The target was the rRNA maturation RNase YbeY from Candidatus Berkelbacteria.

Target sequence: MIYWHNRTKYNLTQETKSKTGQISRALLADSKKHFIIDVSIVSRTEIKKLNQKYRQKDQATDVLSFSVFNNLSEIAKIDAPALLGEIVICADFVKIENDLTRLFEHGLNHLIGKHHQE

Starting nanobody, numbered sequentially along its chain: QVKLEESGGGLVQAGGSLRLSCAASERIRNLFSMAWFRQAPGAEREFVAVIGWLLGNTYYADSVKGRFTISRDNAKVTVYLQMNNLKREDTAVYFCAVSTKPGWRIFEKDYAYWGQGTQVTVSS

Modelled complex:
Amino acid sequence: MIYWHNRTKYNLTQETKSKTGQISRALLADSKKHFIIDVSIVSRTEIKKLNQKYRQKDQATDVLSFSVFNNLSEIAKIDAPALLGEIVICADFVKIENDLTRLFEHGLNHLIGKHHQE
Amino acid sequence: QVKLEESGGGLVQAGGSLRLSCAASERIRNLFSMAWFRQAPGAEREFVAVIGWLLGNTYYADSVKGRFTISRDNAKVTVYLQMNNLKREDTAVYFCAVSTKPGWRIFEKDYAYWGQGTQVTVSS
């Protein structure tokens, strides 16, 4: 389940919500748990503040993710619906729909520990 | 020393409302989120609600969703819990907590600062 928090004027379409839902089901297919993912679409100013406060980097970035779990073994122990974490996407870095779905997938891979250069 | 002070607890009849407050005594470095937990007699402490500090995103335990509302005042470093349609099962000591870990958290081990708790008692 994906909870969207659009804090910008970006036009978040049902098609985009459907595509990100498909991506999440594919990446989480081996689990029978109901996962919750919080996604915020924010301004350049907002993501810069987050990056400064939580990453100590005074610059904007395209996506940030904040994992609830440290590793997959913690996830496997949960008996109830599990919050995986938060993905924060900067609207300024989204020029086409595929940019949003790509940034979402990258953030989700980070939340579940599947990333290449993190 | 950072202290968290809860207030607003008390005795209320079923179906009633209460508003809890929790204020930090001073600024907290690396404040990521503030949350409410509760502990009924003889039970483990359980998660109730959490609010992310910068963006204000919220998450609720299923048992309170739709009845409880968490909110914040960033300037006062204060979190609130509006509790509506209270049930006997909501009777517990309610604790405020602060996480200094990234992301919002639902497990008590992830919380660095805790209040002393405020009693909420719901009579039938």
């Amino acid at each position: 389940m994906i909870y969207w928090h659009n804090r910008t004027k970006y036009n978040l379409t049902q098609e985009t919500k459907s595509k990100t839902g498909q991506i999440s089901r594919a990446l989480l297919a081996d689990s029978k748990k109901h996962f919750i993912i919080d996604v915020s679409i924010v301004s350049r100013t907002e993501i810069k503040k987050l990056n400064q406060k939580y990453r100590q980097k005074d610059q904007a970035t395209d996506v940030l993710s904040f994992s609830v779990f440290n590793n997959l073994s913690e996830i496997a122990k949960i008996d109830a619906p599990a919050l995986l974490g938060e993905i924060v996407i900067c609207a300024d870095f989204v020029k086409i729909e595929n940019d949003l779905t790509r940034l979402f997938e990258h953030g989700l891979n980070h939340l579940i520990g599947k990333h290449h250069q993190e | 020393q950072v202290k968290l002070e809860e207030s607003g607890g008390g005795l209320v009849q079923a179906g009633g409302s209460l508003r809890l407050s929790c204020a930090a005594s001073e600024r907290i470095r690396n404040l990521f989120s503030m949350a409410w937990f509760r502990q009924a007699p003889g039970a483990e402490r359980e998660f109730v609600a959490v609010i992310g500090w910068l963006l204000g995103n919220t998450y609720y335990a299923d048992s309170v969703k739709g009845r409880f509302t968490i909110s914040r005042d960033n300037a006062k470093v204060t979190v609130y819990l509006q509790m509506n349609n209270l049930k006997r099962e909501d009777t517990a000591v309610y604790f405020c907590a602060v996480s200094t870990k990234p992301g919002w958290r639902i497990f008590e081990k992830d919380y660095a600062y805790w209040g002393q708790g405020t009693q909420v008692t719901v009579s039938s």

Every structure and binding effect described here was computed, not measured.

## Step 1: Leu54

The first swap put aspartate in place of the binder's Leu54, a CDR2 residue resting against target Leu50. Predicted affinity increased greatly. Asp54 kept that contact and reached target Lys53 and Tyr54, forming a salt bridge and a hydrogen bond respectively. A carboxylate probably suited the polar groups on this helix. This design became the template, the best so far and the basis for further swaps.

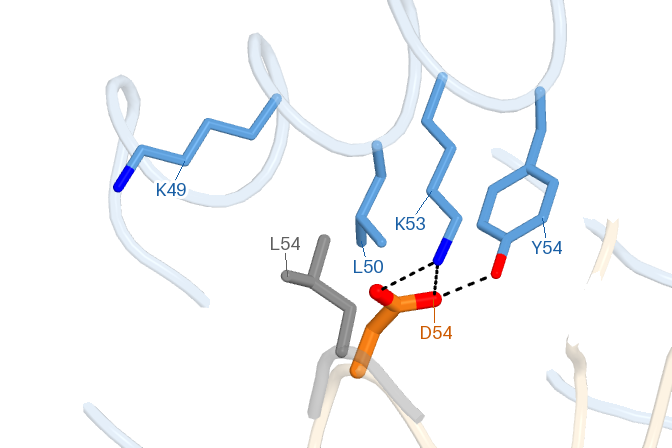
Aspartate in place of Leu54 near target Leu50, Lys53 and Tyr54, with the old side chain gray, the new one orange and target residues blue. Dashes in these pictures mark polar contacts in a single prediction; the text follows the consensus of the predictions, so the two can differ.

## Step 2: Leu55

Tryptophan was tried in place of Leu55, which nestled among target Arg7, Val42, Leu50 and Val88 and hydrogen-bonded to Arg7 through its backbone. Predicted binding was far weaker. The variant could not be placed reliably, perhaps because the indole was too bulky for the site.

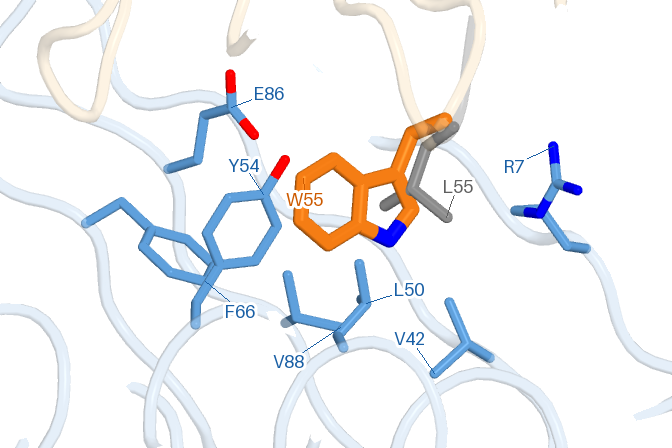
Tryptophan in place of Leu55, overlaid on the template's pose near target Arg7, Val42, Leu50 and Val88.

## Step 3: Leu55 and Arg105

This step combined tyrosine in place of Leu55, at that same site, with phenylalanine in place of Arg105, a CDR3 residue touching target Val68. Computed binding went down sharply. No dependable binding geometry emerged, and the pair alone could not show which ring was responsible.

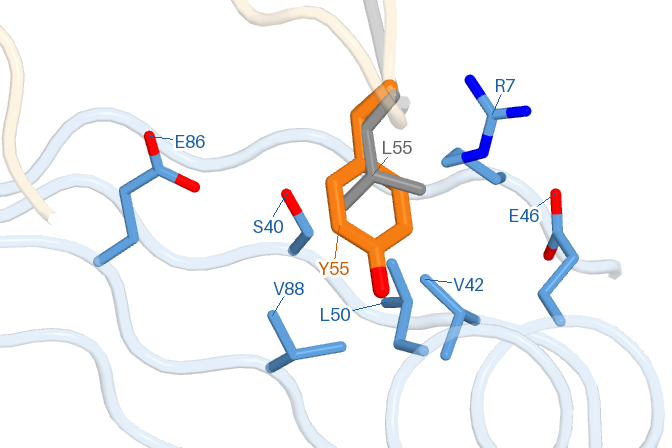
Tyrosine in place of Leu55, overlaid on the template's pose near target Arg7, Val42 and Leu50.

## Step 4: Arg105

Tyrosine went in place of Arg105, beside target Val68. The variant was a much poorer predicted binder. The ring still met Val68, but in CDR1, Leu31 lost its backbone hydrogen bond to target Tyr54 and Phe32 left target Phe66, suggesting an indirect cost.

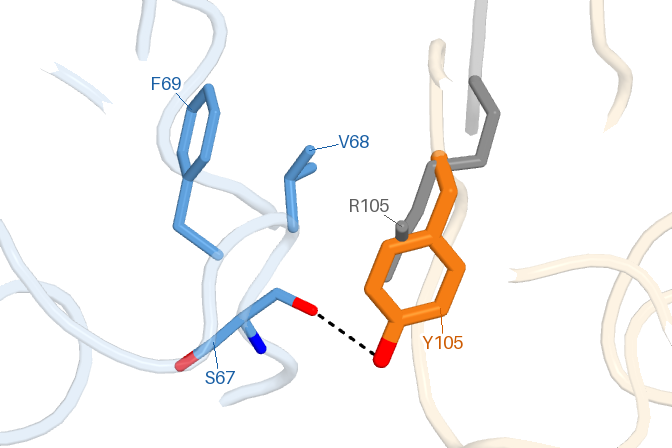
Tyrosine in place of Arg105 beside target Ser67, Val68 and Phe69.

## Step 5: Tyr59

Arginine was put in place of Tyr59, a CDR2 residue lying against target Tyr3 and Ile36. Predicted affinity decreased greatly. Arg59 hydrogen-bonded to Tyr3 but gave up Ile36, and the binder shifted, losing the same CDR1 contacts as in step 4. The aromatic ring may have helped seat it.

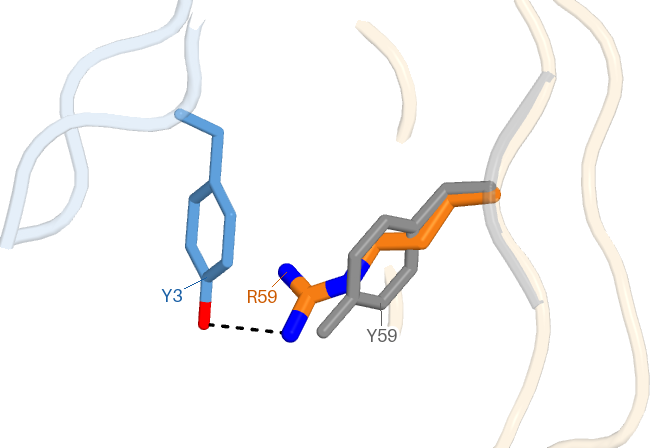
Arginine in place of Tyr59 near target Tyr3, with the old binder overlaid on the new pose.

## Step 6: Phe32 and Tyr59

Tryptophan in place of Phe32, which touched target Tyr54 and Phe66, was paired with asparagine in place of Tyr59, next to target Tyr3 and Ile36. Predicted binding was weaker. Trp32 retained both partners, whereas Asn59 made no lasting contact and the binder moved. Lost packing at position 59 was a plausible cause, though neither swap was tested alone.

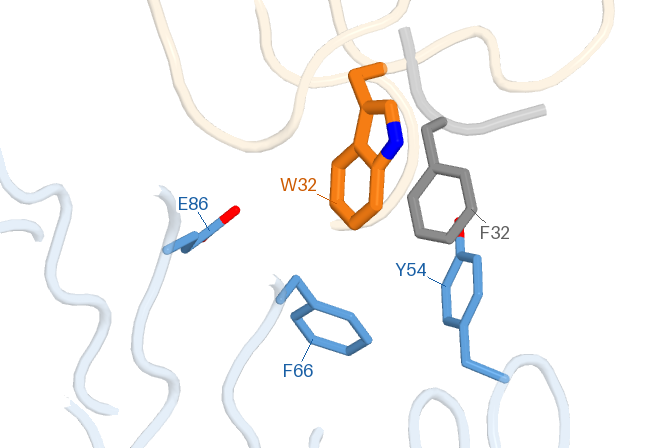
Tryptophan in place of Phe32 near target Tyr54, Phe66 and Glu86.

## Step 7: Leu55

Tyrosine in place of Leu55 was now tested by itself, amid target Arg7, Val42, Leu50 and Val88. Computed binding went down steeply. Again the model found no reliable placement, plausibly because of crowding. This swap was therefore sufficient to produce a loss like that in step 3.

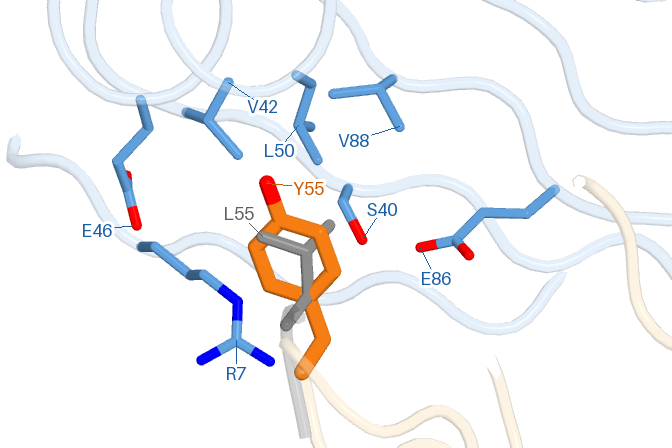
Tyrosine in place of Leu55 near target Arg7, Val42, Leu50 and Val88.

## Step 8: Asn57

Glycine went in place of Asn57, which touched target His5 and hydrogen-bonded to target Asp38 and Ser40 from CDR2. The result was a far poorer predicted binder. Gly57 held none of these partners, and several contacts elsewhere lapsed. The amide had probably anchored the loop to the target's strands.

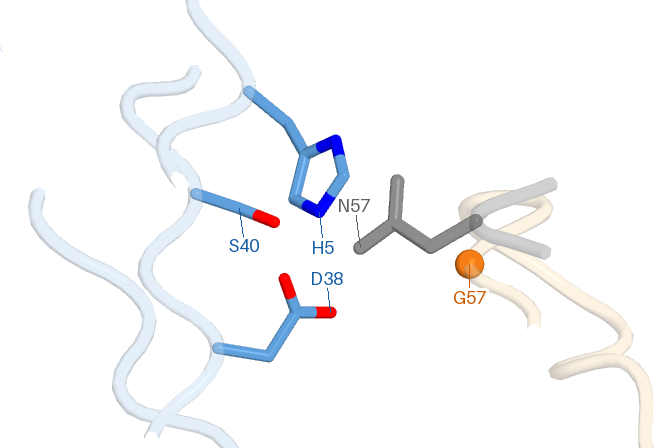
Glycine in place of Asn57 opposite target His5, Asp38 and Ser40.

## Step 9: Lys101 and Trp104

CDR3 received arginine in place of both Lys101 and Trp104. Lys101 had no stable partner, while Trp104 lay against target Ile36, Asp38 and Leu83, hydrogen-bonding to Asp38 and, through its backbone, to target Glu86. Predicted affinity increased.

In a shifted pose, Arg101 hydrogen-bonded to target Asn70, and Arg104 formed salt bridges with Asp38 and Glu86 while still touching Leu83. Charge pairing was a likely contributor, although the swaps were not separated. Both were carried into the new template.

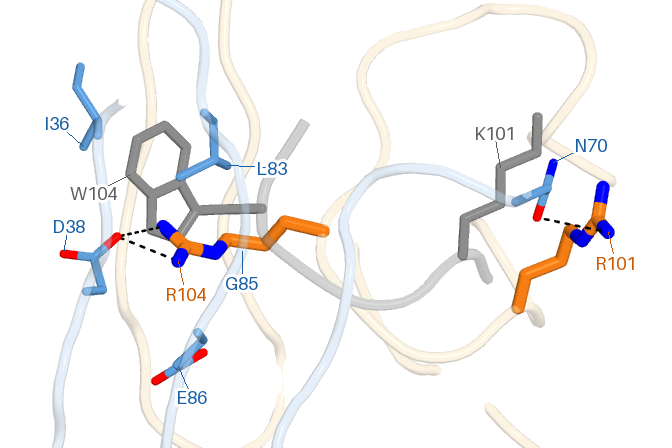
Arginine in place of Lys101 and Trp104, with target Asp38, Asn70, Leu83 and Glu86.

## Step 10: Pro102 and Arg104

Glycine in place of Pro102, which leaned on target Tyr54, accompanied histidine in place of Arg104, the partner of target Asp38, Glu86 and Leu83. Predicted binding was much weaker. Gly102 only grazed target Phe66 and Ser67, and His104 offered just a hydrogen bond to Asp38. Lost salt bridges, a floppier loop or both could have been responsible.

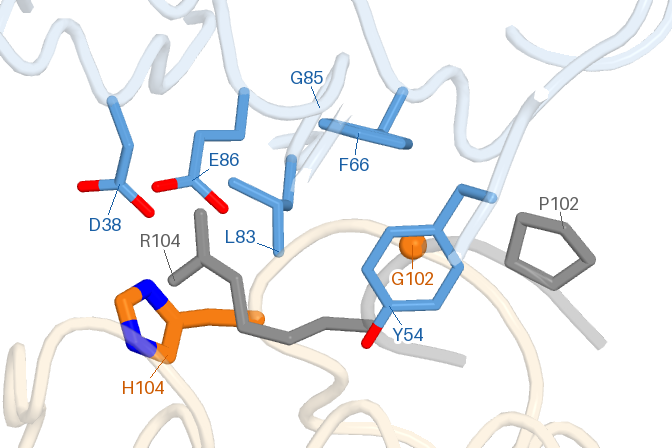
Histidine in place of Arg104 and glycine in place of Pro102, with target Asp38, Tyr54, Phe66 and Glu86.

## Step 11: Arg105

Tyrosine was again put in place of Arg105, which in this template hydrogen-bonded to target Asn70. Computed binding went down. Tyr105 settled against target Val68, while binder Ile106 lost Val68 and binder Asp110 lost its hydrogen bond to Asn70. The ring apparently gained its contact at its neighbors' expense.

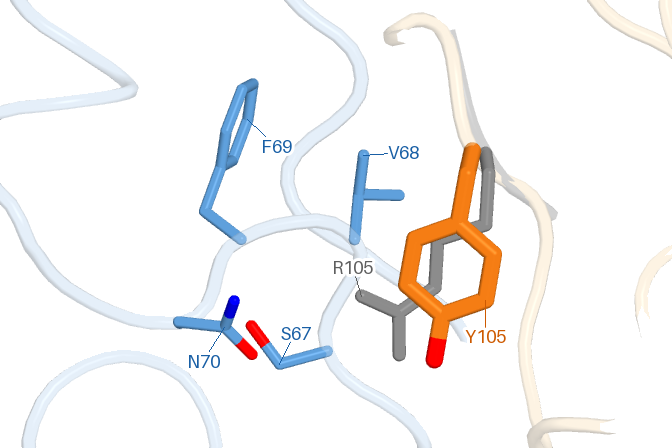
Tyrosine in place of Arg105 near target Val68 and Asn70.

## Step 12: Tyr59

The next swap was isoleucine in place of Tyr59, by now resting on target Leu83. Predicted affinity decreased sharply. Ile59 still reached Leu83, but binder Arg104 no longer did. Hydrophobicity alone seemed insufficient here, though the contacts hardly explained so large a drop.

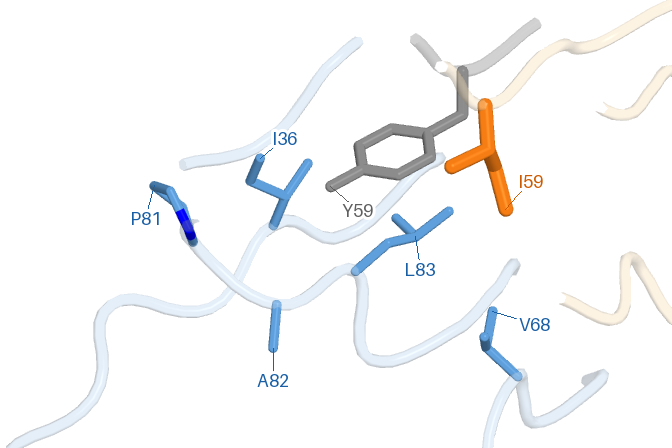
Isoleucine in place of Tyr59 near target Ile36 and Leu83.

## Step 13: Leu31

Tyrosine was introduced in place of Leu31, whose backbone hydrogen-bonded to target Lys53. This gave a much poorer predicted binder. Tyr31 touched target Tyr54, Phe66 and Glu86 and hydrogen-bonded to the last, but the pose changed, and binder Tyr59 and Arg104 both left target Leu83. The new contacts probably did not repay that disruption.

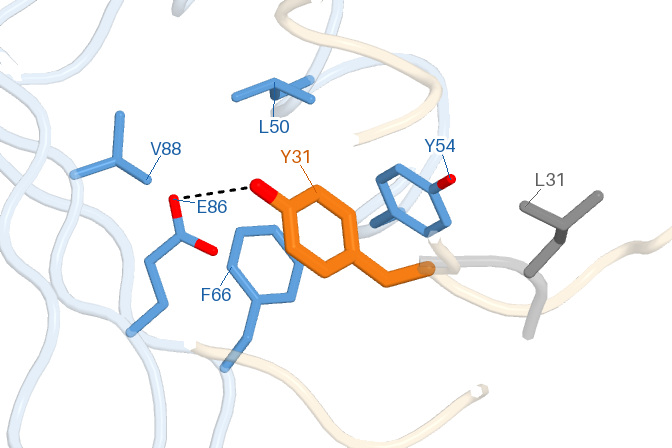
Tyrosine in place of Leu31 near target Tyr54, Phe66 and Glu86, with the old binder overlaid on the new pose.

## Step 14: Arg105

Lysine was tried in place of Arg105, the hydrogen-bond partner of target Asn70. Predicted binding was stronger. Lys105 bonded instead to the backbone of target Ser67 and Val68, where its compact ammonium group probably fitted the carbonyl oxygens better than a broad guanidinium or an aromatic ring could. This variant became the template.

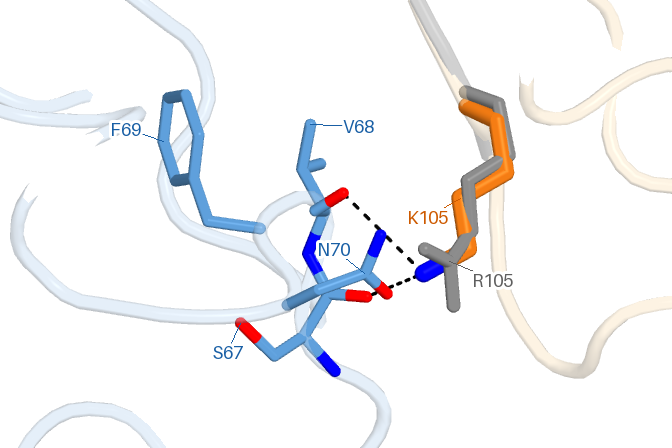
Lysine in place of Arg105 beside target Ser67, Val68 and Asn70.

## Step 15: Tyr59

Lysine was next put in place of Tyr59, which still lay on target Leu83. Computed binding went down greatly. Lys59 merely brushed target Tyr3 and Ile36, and the binder shifted, losing packing at its own Phe32, Pro102 and Arg104. This again suggested that the tyrosine supported the wider interface.

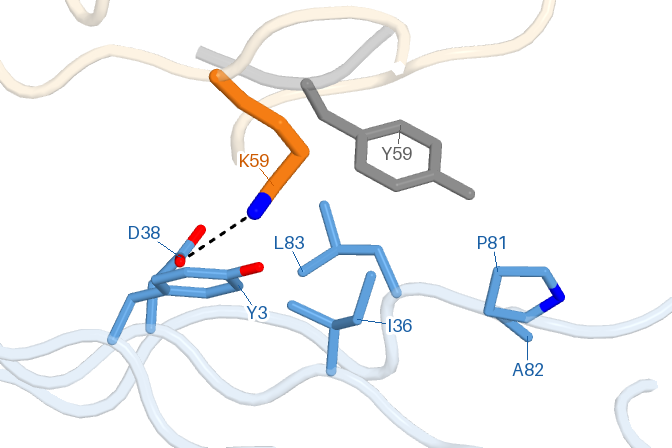
Lysine in place of Tyr59 near target Tyr3, Ile36 and Leu83.

## Step 16: Leu31 and Phe107

Tyrosine went in place of both Leu31, bonded through its backbone to target Lys53, and Phe107, a CDR3 residue against target Phe69 and Ile78. Predicted affinity decreased steeply. Tyr31 kept the backbone bond, while Tyr107 retained only Phe69. Losing Ile78 may have mattered, but Tyr31 alone had already been costly on the previous template.

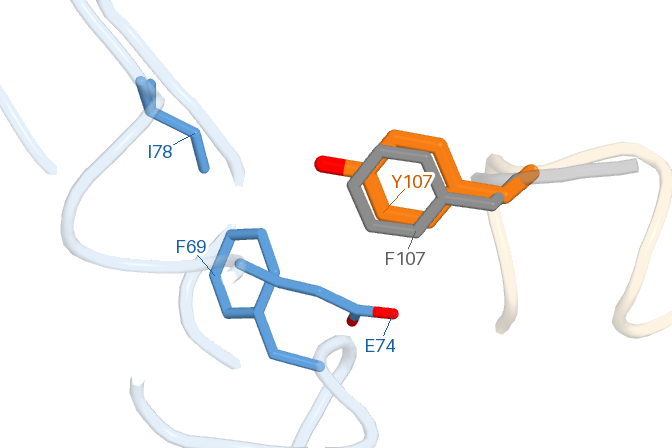
Tyrosine in place of Phe107 near target Phe69, Glu74 and Ile78.

## Step 17: Arg104

Leucine was tested in place of Arg104, which bridged target Asp38 and Glu86 and touched target Leu83. The variant was a poorer predicted binder. Leu104 lay against Leu83 and Glu86 and hydrogen-bonded to the latter through its backbone. That evidently did not replace the salt bridges, supporting a role for positive charge.

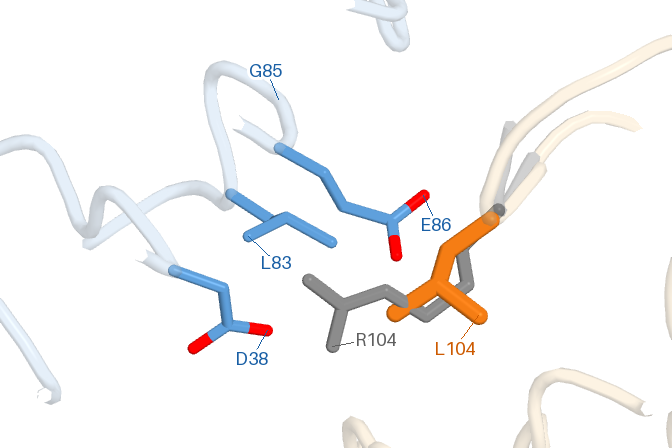
Leucine in place of Arg104 near target Asp38, Leu83 and Glu86.

## Step 18: Leu55

Arginine went in place of Leu55, then in contact with target Arg7, Leu50 and Val88. Predicted binding was far weaker. Arg55 exchanged those partners for a salt bridge with target Glu86. Binder Asp54 also lost target Leu50, and binder Asn57 lost target His5 and Ser40. Like the aromatic rings, arginine seemed too large for this mostly nonpolar site.

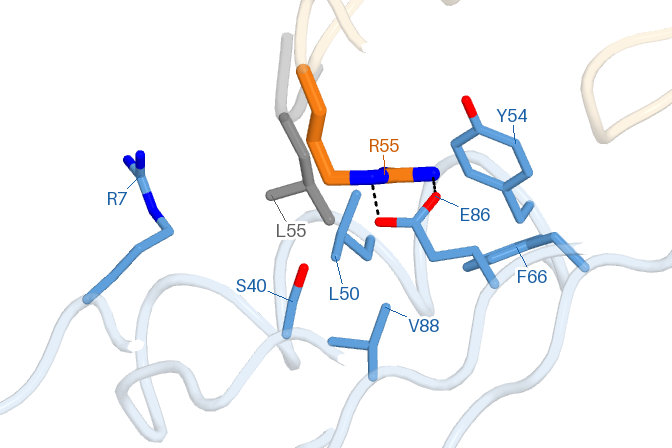
Arginine in place of Leu55 near target Arg7, Leu50, Glu86 and Val88.

## The resulting design

The best design was the template from step 14, a far better predicted binder than the starting nanobody. It carried aspartate in place of Leu54, arginine in place of Lys101 and Trp104, and lysine in place of Arg105, and its interface was modelled with confidence.

Final sequence: QVKLEESGGGLVQAGGSLRLSCAASERIRNLFSMAWFRQAPGAEREFVAVIGWDLGNTYYADSVKGRFTISRDNAKVTVYLQMNNLKREDTAVYFCAVSTRPGRKIFEKDYAYWGQGTQVTVSS

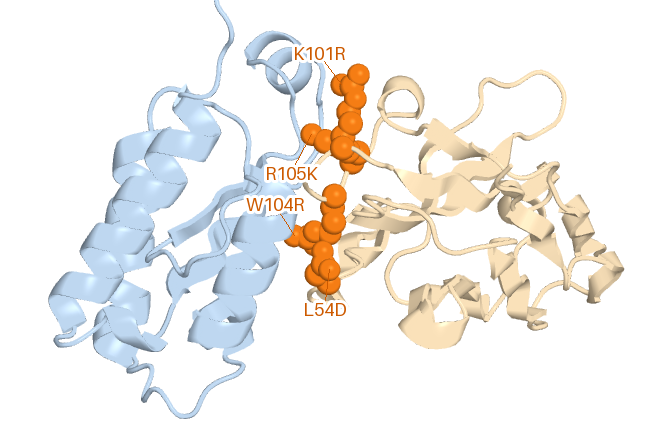
The whole final complex, with the target pale blue, the binder pale orange and side chains that differ from the start as orange spheres.

The predictions favored charges matched to specific target sites: aspartate at binder position 54 for target Lys53, arginine at 104 for target Asp38 and Glu86, and lysine at 105 for the backbone of target Ser67 and Val68. Binder Arg101 had no steady contact in the final model, so its value remained uncertain.

Around these charges, the models preferred leucine at binder position 55 for nonpolar packing, asparagine at 57 for hydrogen bonds and tyrosine at 59, apparently to seat the binder. The binder's Phe32, Pro102 and Phe107 added packing but were never varied alone. The swaps to avoid were larger side chains at 55, tyrosine at 31 or 105, glycine at 57, and removal of the ring at 59 or the charge at 104. A new hydrogen bond or salt bridge was no guarantee of stronger predicted binding when established contacts were lost to make it.